The target is bacterial ketosteroid isomerase.

Target sequence: MTVLDTVVNYLAALGKGDVPAAFALFADDVKWHQPGNNKFSGIKNGSANIGEMIGAMMADTQGSFALAPNGNIMVNGSLVACPVRFSGKKADGSTIDMTGIDLFEVVNGKIQNVWLFSDDQAVEDQFWGK

Starting minibinder sequence: SLRARIRRALAQLREVLEEALASPDDDEVERLIRRARAFVFKAYALLAEAEKKGEIDPEEAEEIRDELESIIDDARDGLSGRIDRERFDEILNQ

The two are predicted to dock like this:
Amino acid sequence: MTVLDTVVNYLAALGKGDVPAAFALFADDVKWHQPGNNKFSGIKNGSANIGEMIGAMMADTQGSFALAPNGNIMVNGSLVACPVRFSGKKADGSTIDMTGIDLFEVVNGKIQNVWLFSDDQAVEDQFWGK
Amino acid sequence: SLRARIRRALAQLREVLEEALASPDDDEVERLIRRARAFVFKAYALLAEAEKKGEIDPEEAEEIRDELESIIDDARDGLSGRIDRERFDEILNQ
């Protein structure tokens, strides 16, 4: 399975809501690098911590949080760069709808690292809060 | 523990869907089903990690999946006179 196939399969599983299939593609010691200076920022180690972060994002947005590919997926060796668009609406009516990049490192057919980049980090930091 | 965190996620899922079943307001029901997405996501993510680490054997993992699906099925069935099954699944999986 190519590095591209791994990421495409991950994104496809997430798009279908098949969380077990998506998370099966994470390495045991996967690291997820959430950008910025907000309550979700920092490195999440392992699938459970990644899942809890995403679940908390979904909870904060009353289940509306969504992320999807938003452009051509690009490959350089073990690295896969995916343009994304993500959105959500909080209970107080505030919203986010922003583009970014998810950068995946794939090792032995598993996602080893993910670094997220957001188009306007200050806006995202304000949306999530501290 | 991962097992305790899974149990908490399932309890949260049960609570929010029971609230949906009890609500007389169809718009509130749809909002509550949408909120349930967070707990379904958490439960599956925690279960995936517990299986990877060998903290839950395959039989226990299957029992947890069955419990999760039963909670969802009970809500889907209980709401079917108000929210059709396709709409319920659309909200929960979106």
């Amino acid at each position: 399975m190519t590095v591209l196939d791994t990421v495409v399969n991950y994104l496809a599983a997430l798009g279908k809501g098949d969380v077990p299939a998506a998370f099966a593609l994470f390495a045991d010691d996967v690291k997820w690098h959430q950008p910025g200076n907000n309550k979700f920022s920092g490195i999440k180690n392992g699938s459970a911590n990644i899942g809890e972060m995403i679940g908390a994002m979904m909870a904060d947005t009353q289940g509306s949080f969504a992320l999807a590919p938003n452009g051509n997926i690009m490959v350089n060796g073990s690295l896969v760069a995916c343009p994304v668009r993500f959105s959500g609406k909080k209970a107080d009516g505030s919203t986010i709808d922003m583009t970014g990049i998810d950068l995946f490192e794939v090792v032995n057919g598993k996602i080893q690292n993910v670094w997220l980049f957001s188009d306007d980090q200050a806006v995202e930091d304000q949306f999530w809060g501290k | 523990s991962l097992r305790a965190r899974i149990r908490r996620a399932l309890a949260q899922l049960r609570e929010v869907l029971e609230e949906a079943l009890a609500s007389p307001d169809d718009d509130e029901v749809e909002r509550l089903i949408r909120r349930a997405r967070a707990f379904v996501f958490k439960a599956y993510a925690l279960l995936a990690e517990a299986e990877k680490k060998g903290e839950i054997d395959p039989e226990e993992a299957e029992e947890i999946r069955d419990e999760l699906e039963s909670i969802i099925d009970d809500a889907r069935d209980g709401l079917s006179g108000r929210i059709d099954r396709e709409r319920f699944d659309e909200i929960l999986n979106q």

All structures and binding outcomes described here are computed rather than measured.

Q: What happens when the starting binder takes two edits in its second helix, Arg34 to Met and Tyr44 to Arg?

A: The variant is expected to be a stronger binder and becomes the running best. Arg34 lay against the target's loop residue Gly63, and the flexible, uncharged Met34 reaches Ser64 as well. Arg44 keeps the tyrosine's contact with target Val19 but not Pro20, while binder Arg37 leaves target Met58. Better coverage of the loop may explain the gain, though neither edit is tested alone.

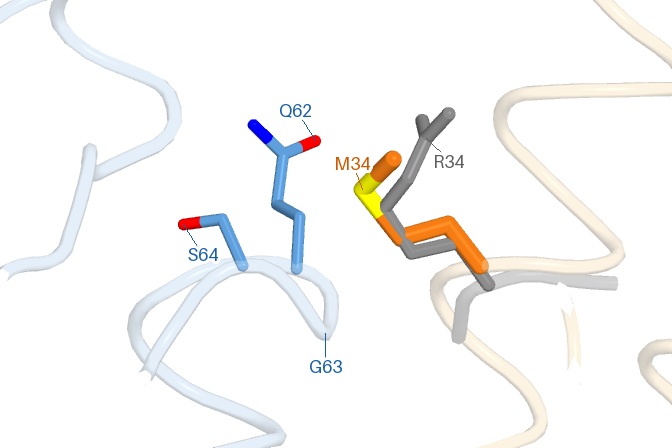
Arg34 to Met beside target Gln62, Gly63 and Ser64, with the old side chain gray, the new one orange and target residues blue. Dashes in these pictures mark polar contacts in a single prediction; the text goes by what most predictions agree on, which may be fewer bonds.

Q: What comes of adding Leu46 to Ile and Ala48 to Val, further along that helix?

A: A far stronger binder is expected, so both edits join the running best. Ile46 meets target Ala48 and Glu52, as leucine did. The binder's Ala48 only grazed target Pro20, whereas Val48 rests on Phe23, plausibly covering more of that nonpolar ring. Binder Glu49 also gains hydrogen bonds to the backbone of target Ser47 and Ala48.

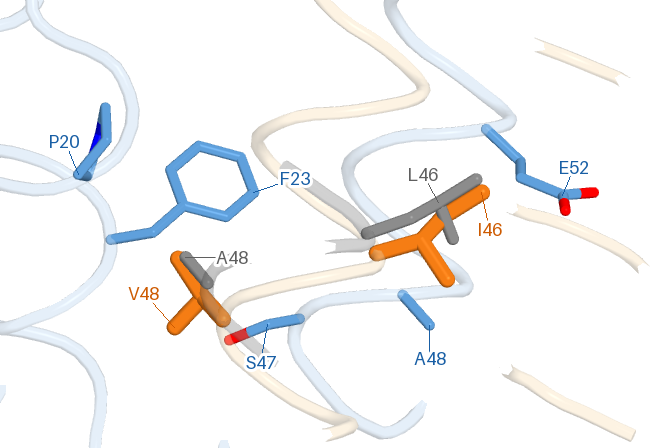
Leu46 to Ile and Ala48 to Val, with target Pro20, Phe23, Ser47, Ala48 and Glu52.

Q: How does the binder fare with Arg5 to Gln in the first helix and Val48 to Ala?

A: It is expected to be a far weaker binder, and the running best stands. Arg5 made a hydrogen bond to target Asn49 and a salt bridge with Glu52, but the shorter, neutral glutamine only brushes Glu52. Alanine at binder position 48 gives up target Phe23. Either loss could account for the drop.

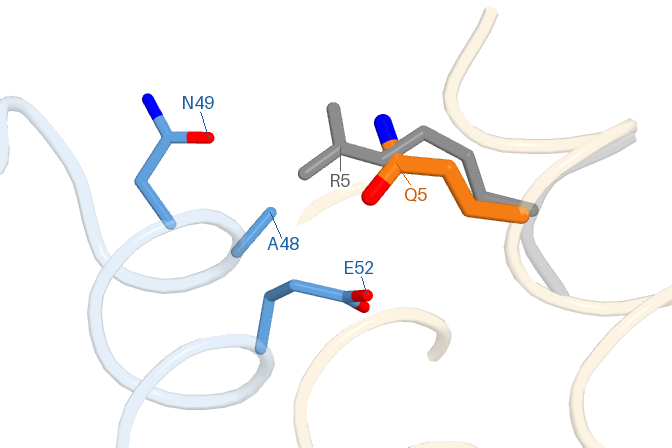
Arg5 to Gln near target Ala48, Asn49 and Glu52.

Q: What about Leu2 to Phe, near the binder's amino terminus, with Arg35 to Ser in the second helix?

A: This variant is expected to be a much weaker binder and is set aside. Phe2 loses leucine's faint contact with target Ala48. Arg35 lay against target Gln62, while Ser35 sits by target Ala12 and Lys16 and hydrogen bonds to the Ala12 backbone. The whole binder is placed differently, so these contacts reflect a move rather than an addition to the old interface.

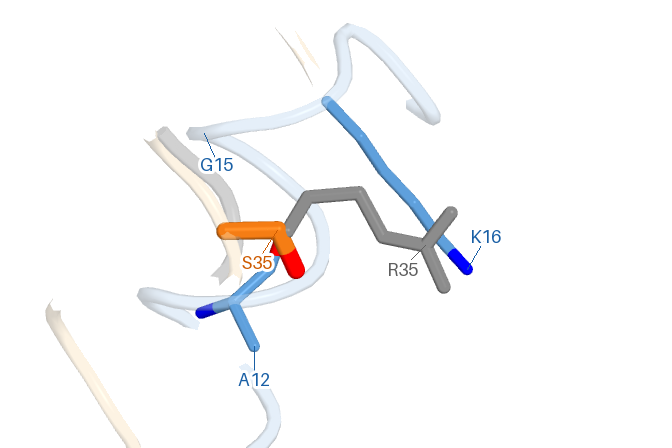
Arg35 to Ser with target Ala12, Gly15 and Lys16, the old binder superimposed on the new pose.

Q: What do Arg5 to Glu and Arg44 to Ala do together?

A: They are expected to make a far weaker binder, and neither is kept. Glu5 puts a negative charge beside the target's negative Glu52, where arginine formed a salt bridge. Ala44 still touches target Val19 and Pro20, as Arg44 does in the running best, so repulsion at position 5 seems the likelier cause.

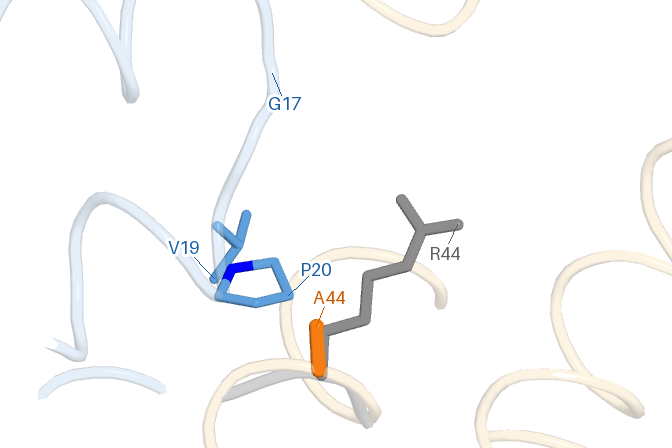
Arg44 to Ala beside target Gly17, Val19 and Pro20.

Q: Suppose the edits are Met34 to Ala and Ile46 to Leu?

A: The expectation is a far weaker binder, so both are dropped. Met34 covered target Gly63 and Ser64, but the small alanine only skims Gln62 and Gly63. Leu46 keeps isoleucine's partners, target Ala48 and Glu52, while binder Arg44 loses target Pro20. Reduced loop coverage may matter, as may side-chain shape at position 46.

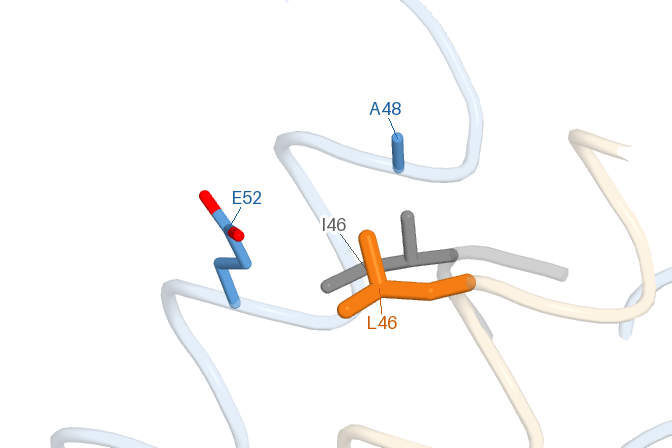
Ile46 to Leu against target Ala48 and Glu52.

Q: What follows from Arg5 to Lys and Arg35 to Lys?

A: The variant is expected to be a weaker binder and is not carried forward. Lys5 keeps the salt bridge with target Glu52 but lacks the hydrogen bond to Asn49. Lys35 touches target Gln62 as before. This suggests that charge is only part of the job, since arginine's broad guanidinium group can engage neighboring partners more readily than lysine's amine.

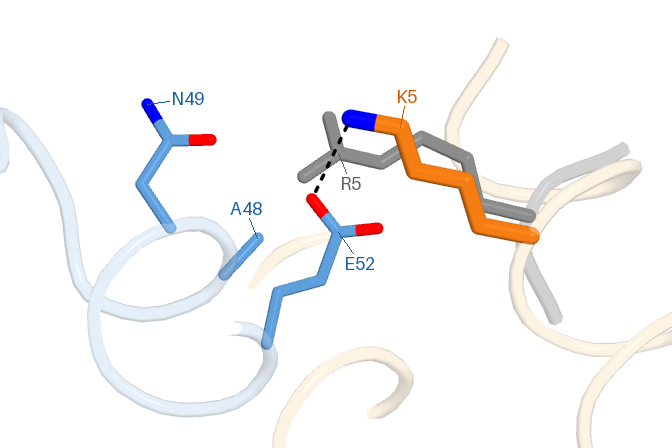
Arg5 to Lys with target Ala48, Asn49 and Glu52.

Q: How do Ala38 to Gln and Ile46 to Val, both in the second helix, turn out?

A: A much weaker binder is expected, leaving the running best unchanged. Ala38 sat against target Met58 and Ala59. Gln38 adds target Gly55, but its long, polar side chain may suit that nonpolar spot poorly. Val46, a carbon smaller than isoleucine, holds target Ala48 and no longer reaches Glu52.

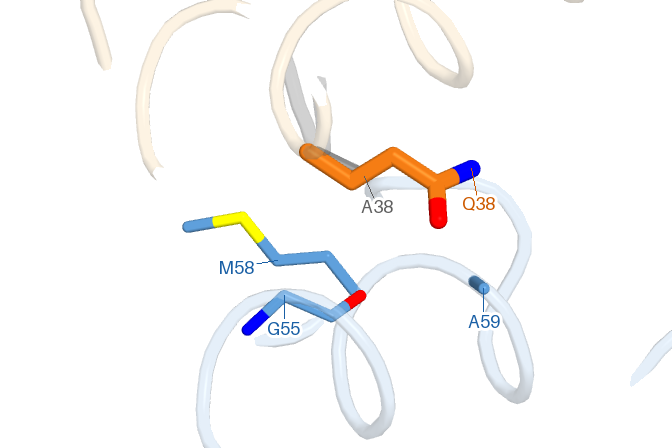
Ala38 to Gln among target Gly55, Met58 and Ala59.

Q: What is the effect of Arg5 to Val with Lys42 to Ser?

A: This pair is expected to give a far weaker binder and is discarded. Valine cannot make arginine's polar bonds to target Asn49 and Glu52. Midway along the second helix, Lys42 lay across target Gly55, whereas Ser42 hardly reaches Gly51 or Gly55. Glycine leaves a helix surface open, and serine may be too short to cover it.

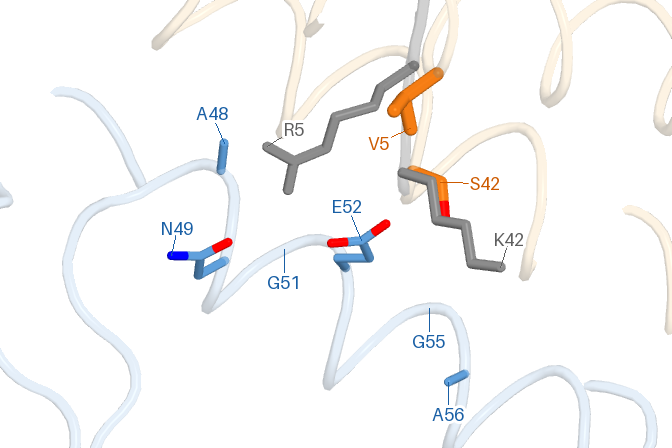
Lys42 to Ser and Arg5 to Val, near target Asn49, Gly51, Glu52 and Gly55.

Q: Where do Arg44 to Glu and Val48 to Phe lead?

A: They are expected to yield a weaker binder, so the running best holds. Glu44 keeps target Val19 but loses Pro20. Phe48 spreads over target Pro20, Phe23 and Ala24, where valine met only Phe23. Binder Phe39 picks up target Ala59, while binder Lys52 loses its hydrogen bond to the backbone of target Phe26. Wider contact need not mean a better fit.

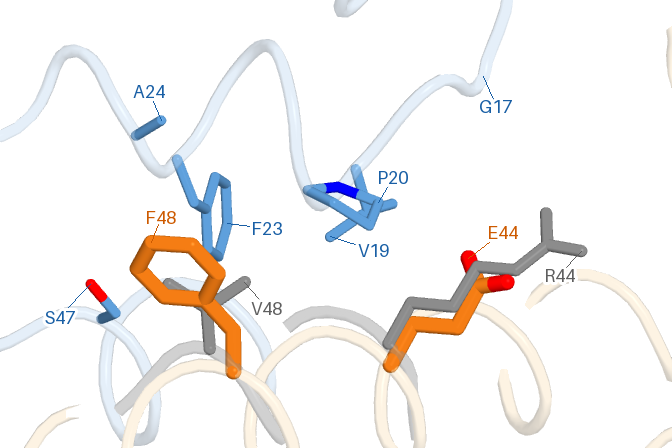
Val48 to Phe and Arg44 to Glu, beside target Val19, Pro20, Phe23 and Ala24.

Q: And Ala45 to Gly in the second helix, with Asn93 to Met in the binder's tail?

A: The result is expected to be a far weaker binder, and neither edit stays. Ala45 fitted against target Phe23 and Gly51, but glycine makes only glancing contacts. Met93 touches target Gly17 just as asparagine did. The missing methyl group is the likelier problem, especially as glycine also tends to destabilize helices.

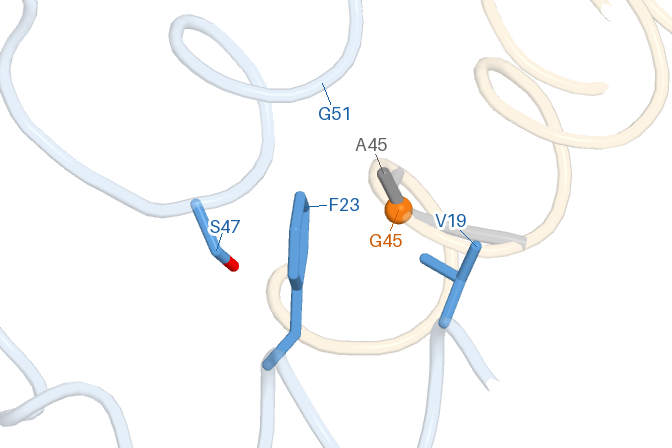
Ala45 to Gly facing target Val19, Phe23, Ser47 and Gly51.

Q: What if Val48 to Phe comes with Glu49 to Asp?

A: An about equally strong binder is expected, and the running best is retained. Phe48 again adds target Pro20 and Ala24. The shorter Asp49 touches target Ser47 and Ala48 without glutamate's hydrogen bonds to their backbone, and binder Arg44, Ile46 and Lys52 also lose contacts. Gains and losses may cancel, though the contacts do not settle this.

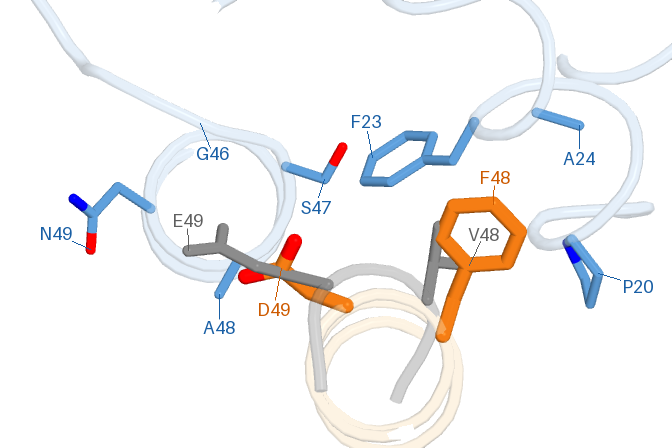
Val48 to Phe and Glu49 to Asp, with target Pro20, Phe23, Ala24, Ser47 and Ala48.

Q: How does the binder respond to Arg44 to Glu plus Lys52 to Asp, late in the second helix?

A: It is expected to be about as strong as before, and the edits are not adopted. Glu44 keeps target Val19 and Pro20. Lys52 bonded to the backbone of target Phe26 and formed a salt bridge with Asp28, whereas Asp52 sets a like charge near Asp28. That this costs so little hints that these contacts are peripheral.

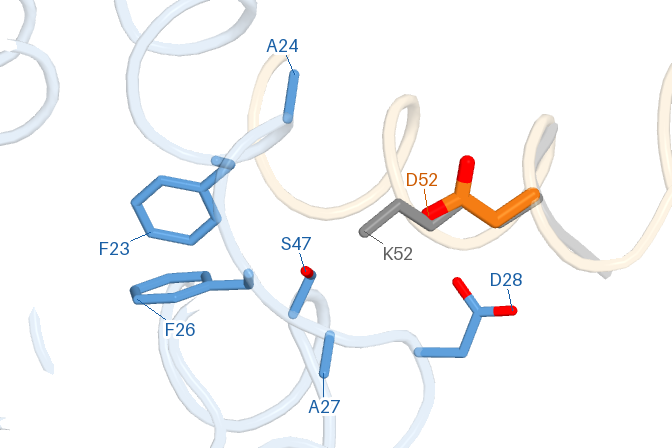
Lys52 to Asp near target Phe26, Ala27 and Asp28.

Q: What results from Ile46 to Lys, with Ile72 to Leu in the third helix?

A: This is expected to be a far weaker binder and is left behind. Lys46 trades isoleucine's packing against target Ala48 and Glu52 for a salt bridge with Glu52. Binder Arg37 and Arg44 gain hydrogen bonds to the target backbone, but binder Arg5, Glu49 and Lys52 lose polar contacts. Position 72 has no lasting contact either way, so the new charge probably cannot replace the packing.

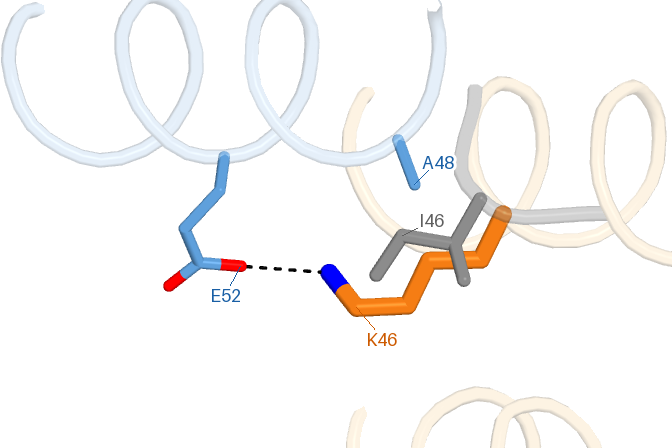
Ile46 to Lys beside target Ala48 and Glu52.

Q: What happens with Arg5 to Val and Arg35 to Glu?

A: A much weaker binder is expected, and the running best stays. The binder shifts to another pose, with Val5 against target Gln62 instead of Asn49 and Glu52. Glu35 loses Gln62 and finds no consistent partner. One or both arginines may help set the binder's orientation.

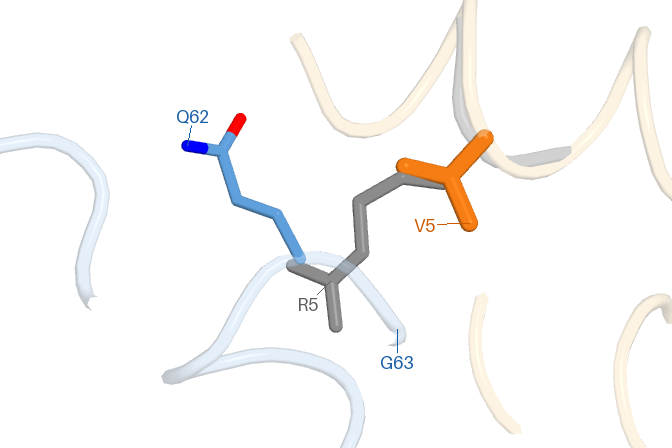
Arg5 to Val with target Gln62 and Gly63, the old binder superimposed on the new pose.

Q: How about Arg37 to Ile, in the second helix, with Asn93 to Asp?

A: The variant is expected to be a far weaker binder and is dropped. Arg37 hydrogen bonded to the backbone of target Gly63, which an isoleucine side chain cannot do, and Asn93 touched target Gly17. The variant cannot be placed reliably on the target, so its contacts are unknown.

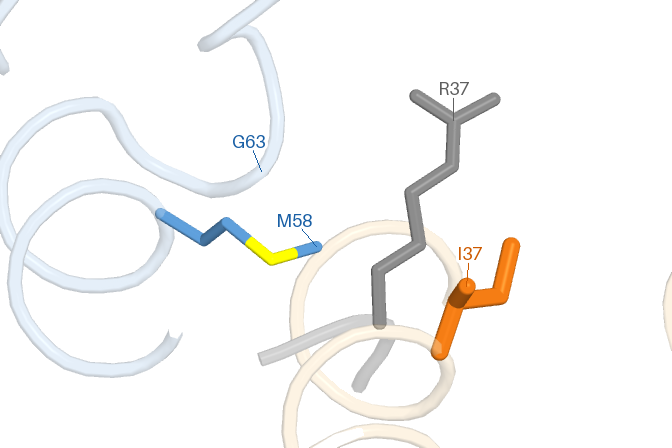
Arg37 to Ile near target Met58 and Gly63, the variant superimposed on the earlier design's pose.

Q: What do Arg37 to Asn and Glu49 to Ser bring?

A: They are expected to produce a far weaker binder, and neither is kept. Asn37 loses the bond to target Gly63 and just grazes Met58. Ser49 touches target Ser47 and Ala48 without bonding to their backbone, while binder Lys42 gains target Glu52. Since the Asp49 variant tolerates losing those same bonds, position 37 is the likelier cause.

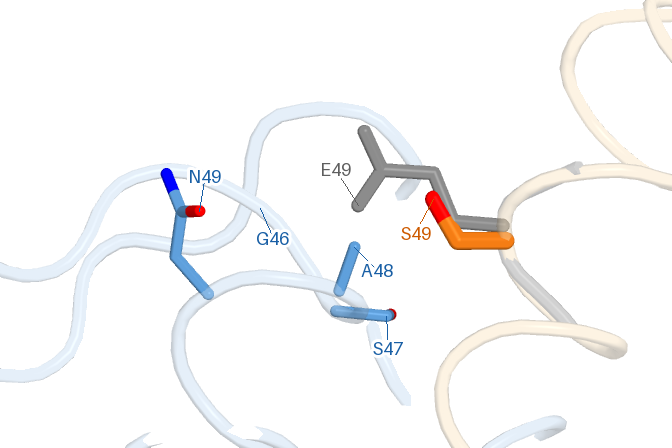
Glu49 to Ser with target Gly46, Ser47, Ala48 and Asn49.

Q: How do Leu2 to Glu and Lys42 to Tyr fare?

A: A far weaker binder is expected, so both are discarded. Leu2 brushed target Ala48, and Lys42 covered target Gly55. A bulky ring may fit poorly against that helix, but the variant's placement is too uncertain to tell.

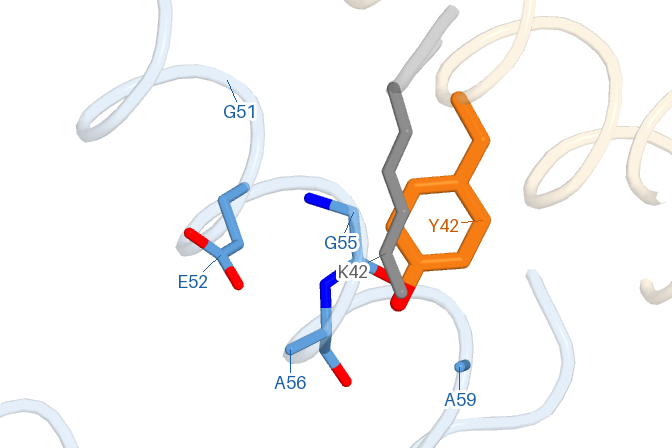
Lys42 to Tyr near target Gly51, Glu52, Gly55 and Ala59.

The overall best design carries Arg34 to Met, Tyr44 to Arg, Leu46 to Ile and Ala48 to Val. It is expected to be a far stronger binder than the start, and its interface is predicted with confidence.

Final sequence: SLRARIRRALAQLREVLEEALASPDDDEVERLIMRARAFVFKARAILVEAEKKGEIDPEEAEEIRDELESIIDDARDGLSGRIDRERFDEILNQ

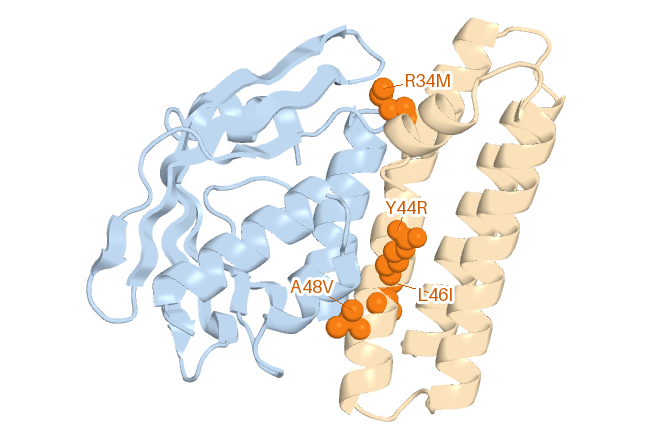
The whole final complex, with the target pale blue, the binder pale orange and the side chains that differ from the start as orange spheres.

For this target, the predictions favor a helix with a closely fitting nonpolar face. Binder Phe41, never edited, sits among target Leu14, Val19, Phe23, Gly51, Ile54 and Met58. Around it, they favor small alanines at binder positions 38 and 45, isoleucine at 46, a nonpolar side chain at 48 that reaches target Phe23, and methionine at 34 over the target loop. They also favor arginine at 5, for target Asn49 and Glu52, and at 37, for the backbone of target Gly63, along with the long binder side chains Arg35 and Lys42.

Because the edits come in pairs, these preferences are inferences. Binder positions 44, 49 and 52 appear more forgiving. The predictions argue against replacing Arg5, especially with an acid, and against glutamine at 38, serine or tyrosine at 42, glycine at 45, and even close relatives of isoleucine at 46.